The target was a bacterial archease, a member of a protein family that assists RNA ligation.

Target sequence: MIEILEHTGEAAFKVIAQTEEEIVKEACKGILAIYFGEEYLREFEEEKKKNEQKPVYQKKEEISADGVDFESALVNFLNEIIFRFDARKLVLKEVENIKITKSDETEIKATAIFEKFDPQKHKPKIYVKAATYGGLQLKKTPDGKLEIQIIVDI

The starting design was a helical minibinder of 89 residues: SEEELEERIEKAKRAWKLIERLKELAAKVKDPEKREKFLRIVYLYQAMIFPAGAFETAYHNMVQRFKHKGKRLGLEEEFEEIEREVEEQ

Modelled complex:
């Protein structure tokens, strides 16, 4: 699923989902997978199964990003997530209440839940510098799903 | 190497110059709410430049995003002038 491009300094991943809201969630998982590996995704999914009575510090933030279209807004949204890890040491745990509004521009709003970075738990593999606008195109698959490739600067 | 360091410094200066010119451009946005949103986005990129060191990507993302914002706000020519100025450095 994740591909390191032959050009040094870039990685790419593809997400496929039924809705744009699910695309947002899956793209966030893709960013986490680059940072921390696919084994971290397993932990991400396990915490969603609600066996969580964890006294772990969590921070809830409202994130909003806009763009000329959905693709641009998604990249801008991912960069909000990347910023919070890089500058504030906050690691995304969950994205919920996703609202996508389309008018003259597209806006993605969501509630994001973060935990503090813990090197014993998270164990970074590849640092993401930024999501890029490279090659962005939301496509519809023959079976009616949505597909997009995301390219990031690493 | 000294060449690599110099190149990074130049990319940082270009990104910073664009940030400063975008702050100036914000003053021409008449609607206070739209001006605040404009500036919030500029400050996001400013904050990204220093922690991540992603000067080239941040620069190109700013150019694409603010070209669009400029068109929507009636400031397309002003933004294009800024872009030309910054690229000439």
């Amino acid at each position: 699923m994740i591909e390191i491009l032959e050009h040094t300094g870039e990685a790419a991943f593809k997400v496929i989902a039924q809705t744009e809201e699910e695309i947002v969630k899956e793209a966030c998982k893709g960013i986490l997978a680059i940072y921390f590996g696919e084994e971290y995704l397993r932990e991400f999914e396990e915490e969603k199964k609600k066996n969580e009575q964890k006294p772990v510090y969590q921070k809830k933030e409202e994130i909003s990003a806009d763009g000329v279209d959905f693709e641009s807004a998604l990249v801008n949204f991912l960069n909000e997530i990347i910023f919070r890890f890089d500058a504030r040491k906050l690691v995304l745990k969950e994205v919920e209440n996703i609202k996508i509004t389309k008018s003259d521009e597209t806006e993605i709003k969501a509630t994001a839940i973060f935990e503090k970075f813990d090197p014993q738990k998270h164990k970074p593999k590849i640092y993401v510098k930024a999501a890029t606008y490279g090659g962005l195109q939301l496509k519809k698959t023959p079976d009616g799903k949505l597909e997009i490739q995301i390219i990031v600067d690493i | 190497s000294e060449e690599e360091l110099e190149e990074r410094i130049e990319k940082a200066k270009r990104a910073w110059k664009l940030i400063e010119r975008l702050k100036e451009l914000a003053a021409k946005v008449k609607d206070p709410e739209k001006r605040e949103k404009f500036l919030r986005i500029v400050y996001l990129y400013q904050a990204m430049i220093f922690p991540a060191g992603a000067f080239e990507t941040a620069y190109h993302n700013m150019v694409q995003r603010f070209k669009h914002k400029g068109k929507r706000l009636g400031l397309e020519e002003e933004f294009e002038e800024i872009e030309r100025e910054v690229e000439e450095q």

The site on the target included a helical face bearing Asn76, Asn79, Glu80 and Phe83, strand residues such as Asp66, Lys129 and Asp153, and loop residues such as Glu105 and Tyr133. The binder addressed it with its second and third helices and the loop between them. All structures and effects on binding described here were computed, not measured. Each trial made one or more replacements in the binder and was compared with the parent, the best design up to that point.

## Trial 1: R40E

R40E was predicted to weaken binding greatly. In the parent, Arg40 on the second helix formed a salt bridge with the target's Glu80, though it also lay near the positive Arg84. The variant could not be placed reliably on the target. Reversing the charge probably turned the attraction to Glu80 into repulsion.

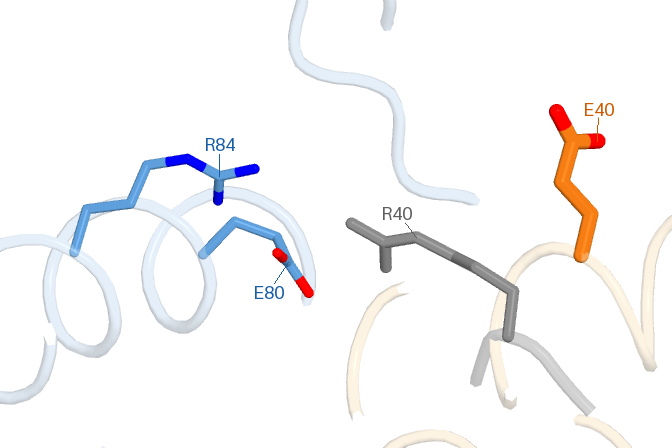
R40E beside target Glu80 and Arg84, with the old side chain in gray, the new one in orange and the target's residues in blue. Throughout, dashed lines are the polar contacts of just the one model drawn; the text follows the consensus of the predictions, so the two can differ.

## Trial 2: R65Y

R65Y, on the third helix, was expected to enhance affinity. Arg65 had paired with the target's Asp66 and touched Asn76. Tyrosine both hydrogen-bonded to Asp66 and rested against it. Elsewhere, binder Leu44 reached target Asn79, and binder Tyr45 gained hydrogen bonds to Asn76 and Asn79. The benefit may therefore have come partly from a better seating of the second helix. This variant became the parent.

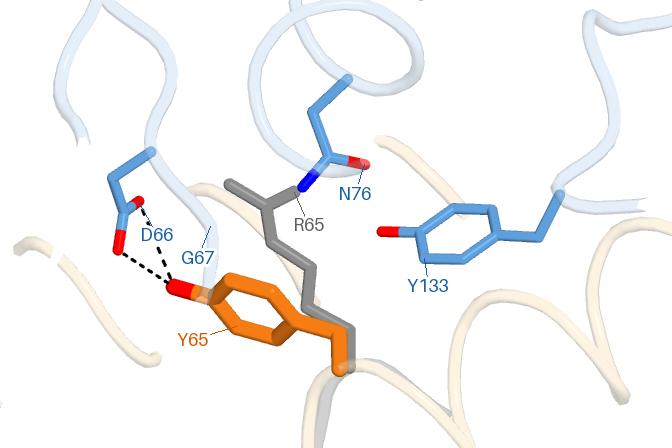
R65Y with target Asp66, Gly67, Asn76 and Tyr133.

## Trial 3: A52S

With A52S, binding was predicted to weaken. Serine, at the end of the second helix, lay against the target's Lys129 as alanine had, but its hydroxyl found no partner on the target. Binder Thr57 also lost its packing with Ala130 and Asp153, suggesting a small shift nearby. The parent was kept.

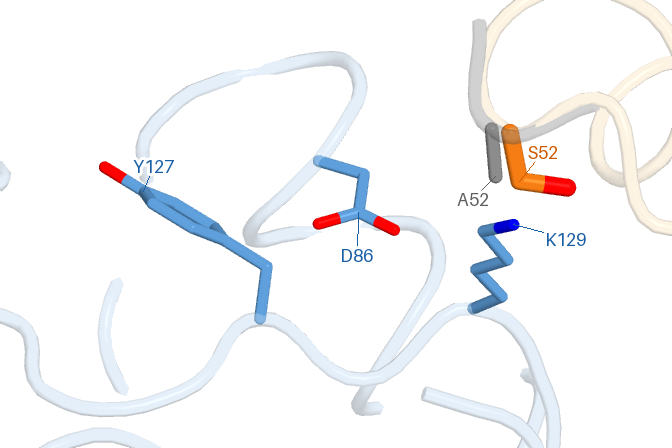
A52S with target Asp86, Tyr127 and Lys129.

## Trial 4: M48I

M48I was expected to reduce affinity sharply and was set aside. Met48, on the second helix, had touched the target's Asn79 and Ala130. The shorter, branched isoleucine kept only Asn79, and binder Tyr45 lost its hydrogen bond to that residue. In this parent, isoleucine apparently gave up reach without gaining anything in exchange.

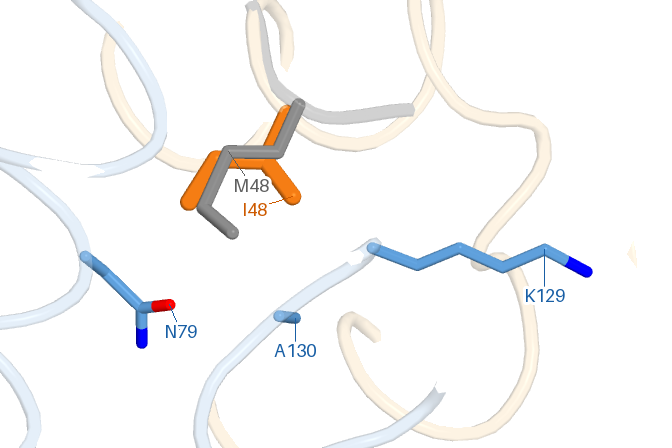
M48I with target Asn79, Lys129 and Ala130.

## Trial 5: Q64I

Weaker binding was predicted for Q64I, so the parent stood. Glutamine and isoleucine both leaned on the target's Tyr133 from the third helix, and the added hydrophobicity brought no new partner. The hydrogen bond from binder Tyr45 to target Asn79 disappeared, but the local contacts did not explain why.

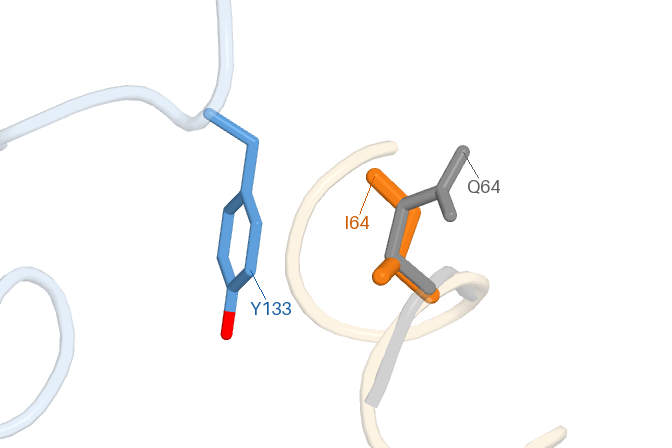
Q64I beside target Tyr133.

## Trial 6: N61V

N61V was predicted to weaken binding severely and was dropped. Asn61, on the third helix, had hydrogen-bonded to the target backbone at Ala131 and Tyr133 while also resting against Tyr133. Valine's side chain cannot form such bonds, which probably explains why the variant had no dependable binding position.

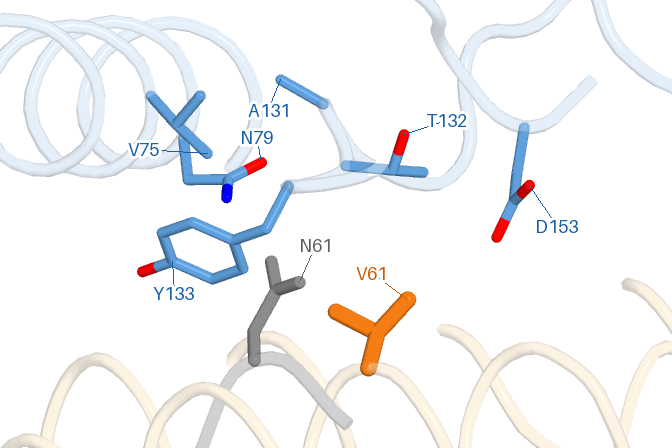
N61V with target Val75, Asn79, Ala131, Thr132, Tyr133 and Asp153.

## Trial 7: A52P

A large reduction in affinity was expected from A52P, which was not retained. Proline still touched the target's Lys129, and binder Arg40 formed a salt bridge with Glu80, a pairing that had faded in the parent. However, binder Tyr45 lost its bond to Asn79, and Thr57 lost contact with Ala130. Proline restricts the backbone and lacks an amide hydrogen, so it may have distorted the end of the helix.

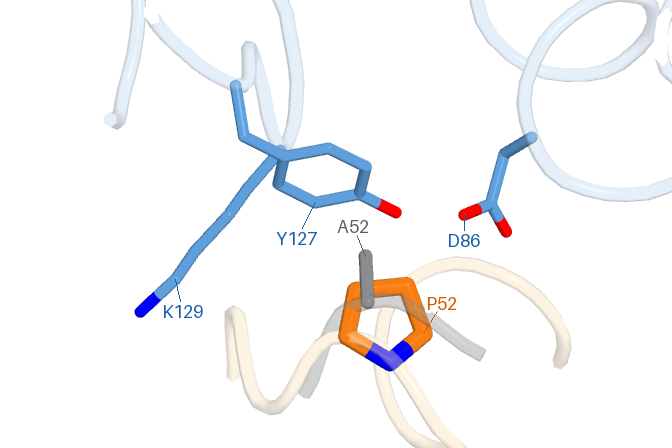
A52P with target Asp86, Tyr127 and Lys129.

## Trial 8: K69R

K69R was predicted to weaken binding, leaving the parent unchanged. From the third helix, arginine made the same salt bridges as lysine, to the target's Asp66 and Glu105, and binder Tyr65 gained a contact with Gly67. These contacts did not account for the decline.

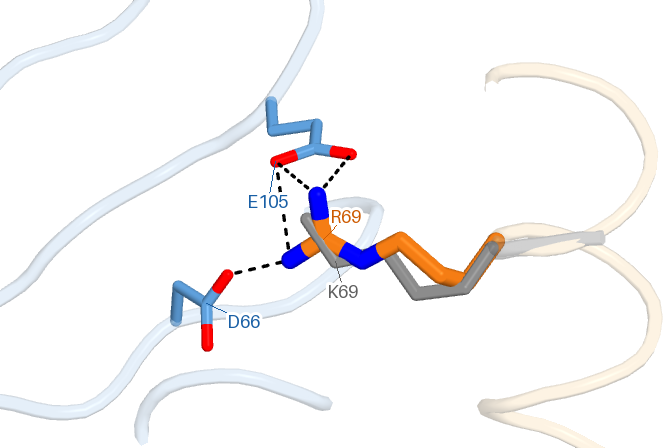
K69R with target Asp66 and Glu105.

## Trial 9: M48F

M48F was expected to reduce affinity greatly and was discarded. Phenylalanine met the target's Phe83 but gave up methionine's contacts with Asn79 and Ala130. Binder Tyr45 lost its bond to Asn79, Thr57 left Ala130, and Tyr65 shifted its packing from Asp66 to Asn76, although Arg40 paired with Glu80. The rigid ring seemed to reach Phe83 only by unsettling the surrounding interface.

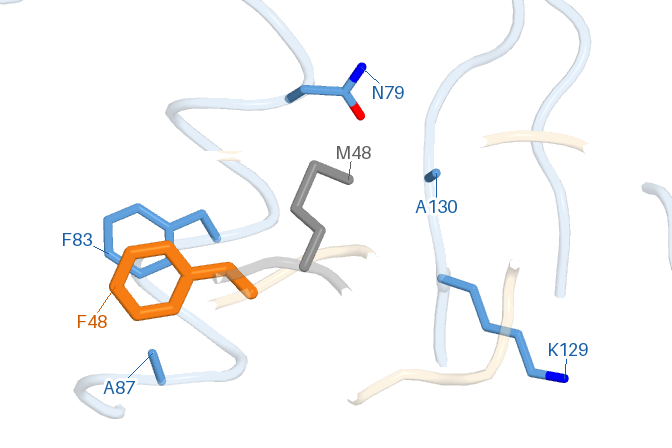
M48F with target Asn79, Phe83, Ala87, Lys129 and Ala130.

## Trial 10: R40F/L44A/A47N/Y65F

For R40F/L44A/A47N/Y65F, binding was predicted to weaken drastically, and the parent remained. Arg40 had only grazed the target's Ser64 and Glu80, but Leu44 had covered Asn79 and Glu80, Ala47 had touched Phe83, and Tyr65 had hydrogen-bonded to Asp66. No trustworthy complex emerged. Shrinking the leucine and removing the tyrosine hydroxyl were plausible costs, though no single replacement could be blamed.

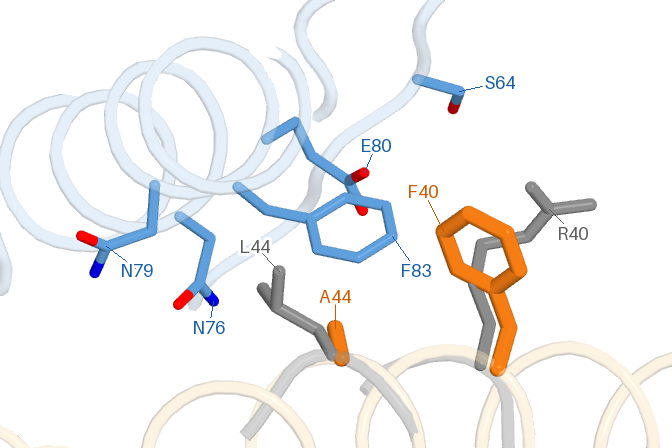
R40F and L44A, with the variant laid onto the parent's pose, near target Ser64, Asn76, Asn79, Glu80 and Phe83.

## Trial 11: L44Q

L44Q was expected to reduce affinity substantially and was not kept. Glutamine gained a hydrogen bond to the target's Glu80 but lost leucine's packing against Asn79 and Glu80, and binder Tyr45 again parted from Asn79. Even against polar residues, a close-fitting hydrophobic side chain appeared to be worth more than a new hydrogen bond.

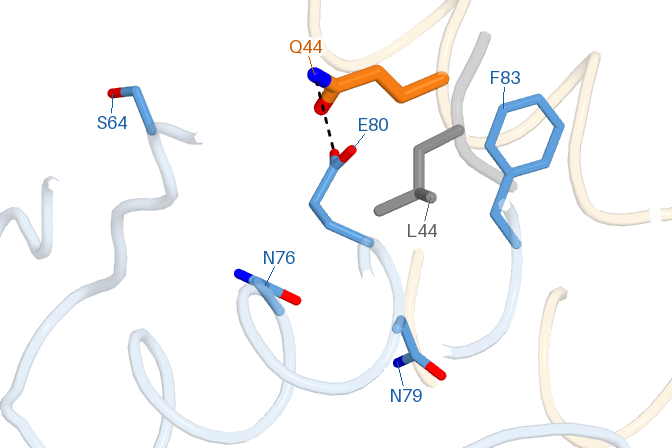
L44Q with target Ser64, Asn76, Asn79, Glu80 and Phe83.

## Trial 12: P51M/A52T/Q64W/R72D

P51M/A52T/Q64W/R72D was predicted to weaken binding and was not carried forward. Pro51 had merely brushed the target's Asp86, whereas methionine reached Phe83 and Ala87. Thr52 added contact with Asp86 and a hydrogen bond to the Lys129 backbone, and Trp64 extended beyond Tyr133 to Val68 and Ser72 of the target.

On the other hand, binder Asp72 gave up arginine's salt bridges to Asp104 and Glu105 and brought a negative charge near Asp104. Binder Lys69 lost its salt bridge to Asp66, and Tyr65 its packing there. The electrostatic losses may have outweighed the new packing, but the replacements were not tested separately.

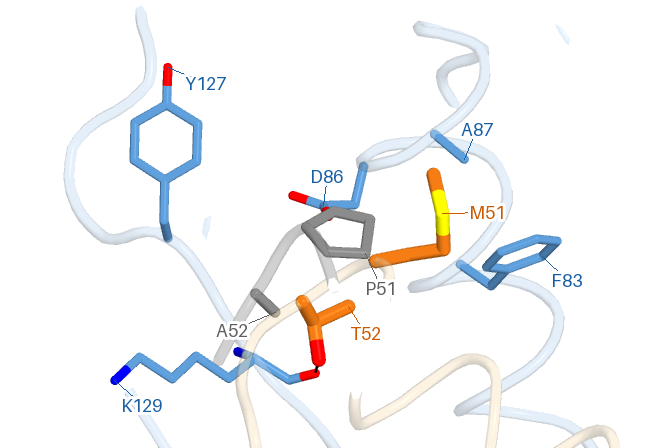
A52T and P51M with target Phe83, Asp86, Ala87, Tyr127 and Lys129.

## Trial 13: M48E/A52V/T57P/N61H

Affinity was expected to fall steeply with M48E/A52V/T57P/N61H, so the parent was retained. The binder could no longer be positioned with confidence. The set placed a charge where Met48 had packed, enlarged the residue beside target Lys129, removed the Thr57 hydroxyl that bonded to Asp153, and replaced the backbone-binding Asn61. Any of these could have contributed.

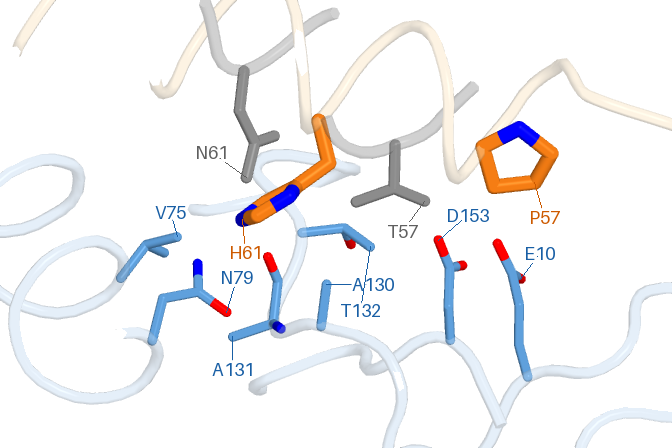
N61H and T57P with target Glu10, Val75, Asn79, Ala130, Ala131, Thr132 and Asp153.

## Trial 14: A47G/F50Y/P51Y/A52S

A47G/F50Y/P51Y/A52S, all on the second helix, was predicted to strengthen binding greatly and became the parent. Tyr51 spread across the target's Phe83, Asp86 and Ala87, a surface proline had scarcely reached. Ser52 hydrogen-bonded to the Lys129 backbone, which it had not done as a lone replacement. Gly47 largely gave up alanine's contact with Phe83, and position 50 had no consistent target partner before or after. Binder Arg40 also gained a salt bridge to Glu107.

The broader packing and the backbone bond offered a likely explanation, but the credit belonged to the set as a whole.

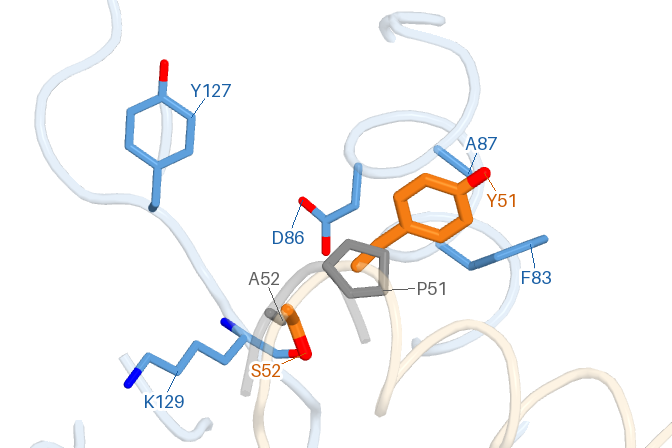
A52S and P51Y with target Phe83, Asp86, Ala87, Tyr127 and Lys129.

## Trial 15: A54Y

A54Y, in the connecting loop, was expected to reduce affinity markedly and was rejected. Tyrosine touched the target's Lys129 as alanine had, but binder Ser52 lost its bond to the Lys129 backbone and Tyr51 lost contact with Asp86. Farther away, binder Lys37 met Asp66, Tyr65 met Tyr133, and Arg40 changed how it bonded to Ser64. The bulky ring probably nudged the binder out of its fit.

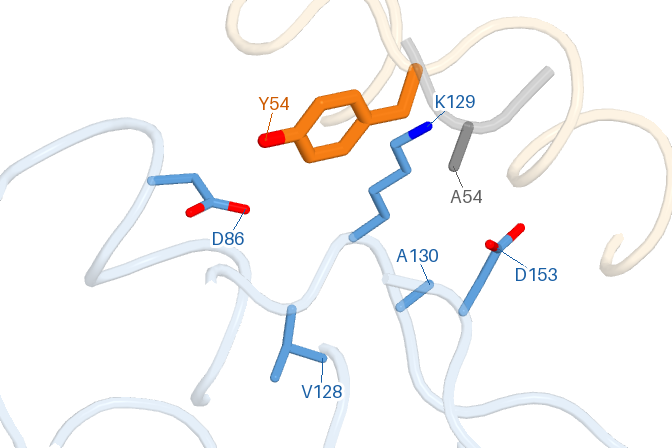
A54Y with target Asp86, Val128, Lys129, Ala130 and Asp153.

## Trial 16: M48I

In the current parent, M48I was predicted to strengthen binding and was kept. Isoleucine again held the target's Asn79 and lost Ala130, but this time it also reached Phe83, and the bond from binder Tyr45 to Asn79 survived. The neighboring replacements from trial 14 may have let it settle differently. The same replacement thus had opposite predicted effects in two parents.

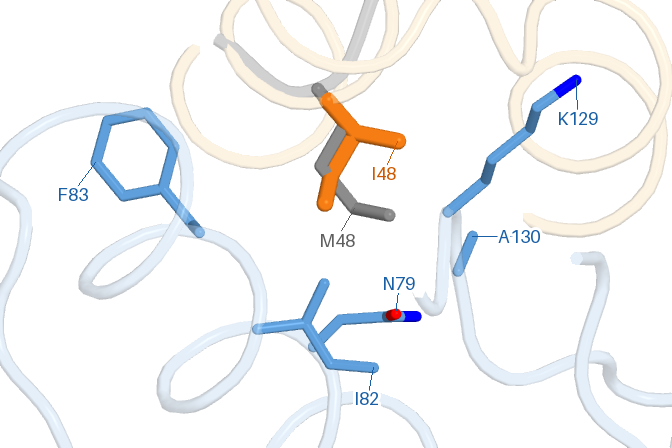
M48I with target Asn79, Ile82, Phe83, Lys129 and Ala130.

## What the target favored

The best design carried A47G/M48I/F50Y/P51Y/A52S/R65Y. It had a confidently modelled interface and was predicted to bind far more strongly than the starting design.

Final sequence: SEEELEERIEKAKRAWKLIERLKELAAKVKDPEKREKFLRIVYLYQGIIYYSGAFETAYHNMVQYFKHKGKRLGLEEEFEEIEREVEEQ

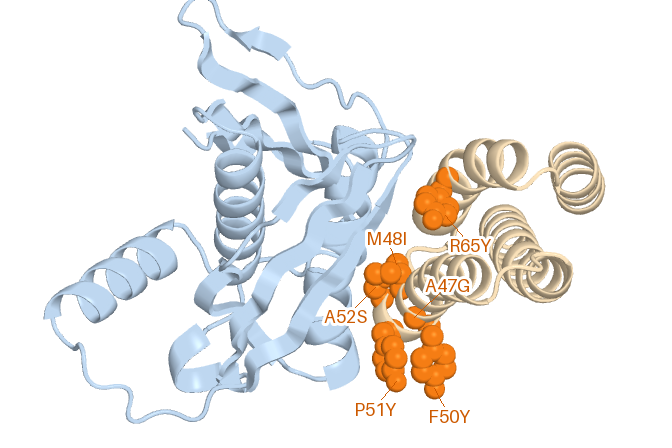
The whole final complex, with the target in pale blue, the binder in pale orange and the side chains that differ from the start as orange spheres.

The predictions favored close packing over the target's helical face around Asn79 and Phe83, supplied by binder Leu44, Ile48 and Tyr51. Isoleucine at 48 helped only after its neighbors had changed, and Tyr51 and Ser52 were supported only as part of a set.

They also favored well-placed hydrogen bonds: binder Tyr45 to Asn76 and Asn79, Ser52 to the Lys129 backbone, Thr57 to Asp153, Asn61 to the backbone of Ala131 and Tyr133, and Tyr65 to Asp66. Positive side chains at binder positions 37, 40, 69 and 72 complemented the target's acidic Asp66, Glu105 and Glu107, with lysine preferred to arginine at 69.

The predictions argued against a negative charge at binder position 40, and less directly at 72. They also disfavored glutamine at 44, phenylalanine at 48, proline at 52, a bulky ring at 54, valine at 61 and isoleucine at 64. A new contact was generally a poor trade when it disturbed the hydrogen bonds around it.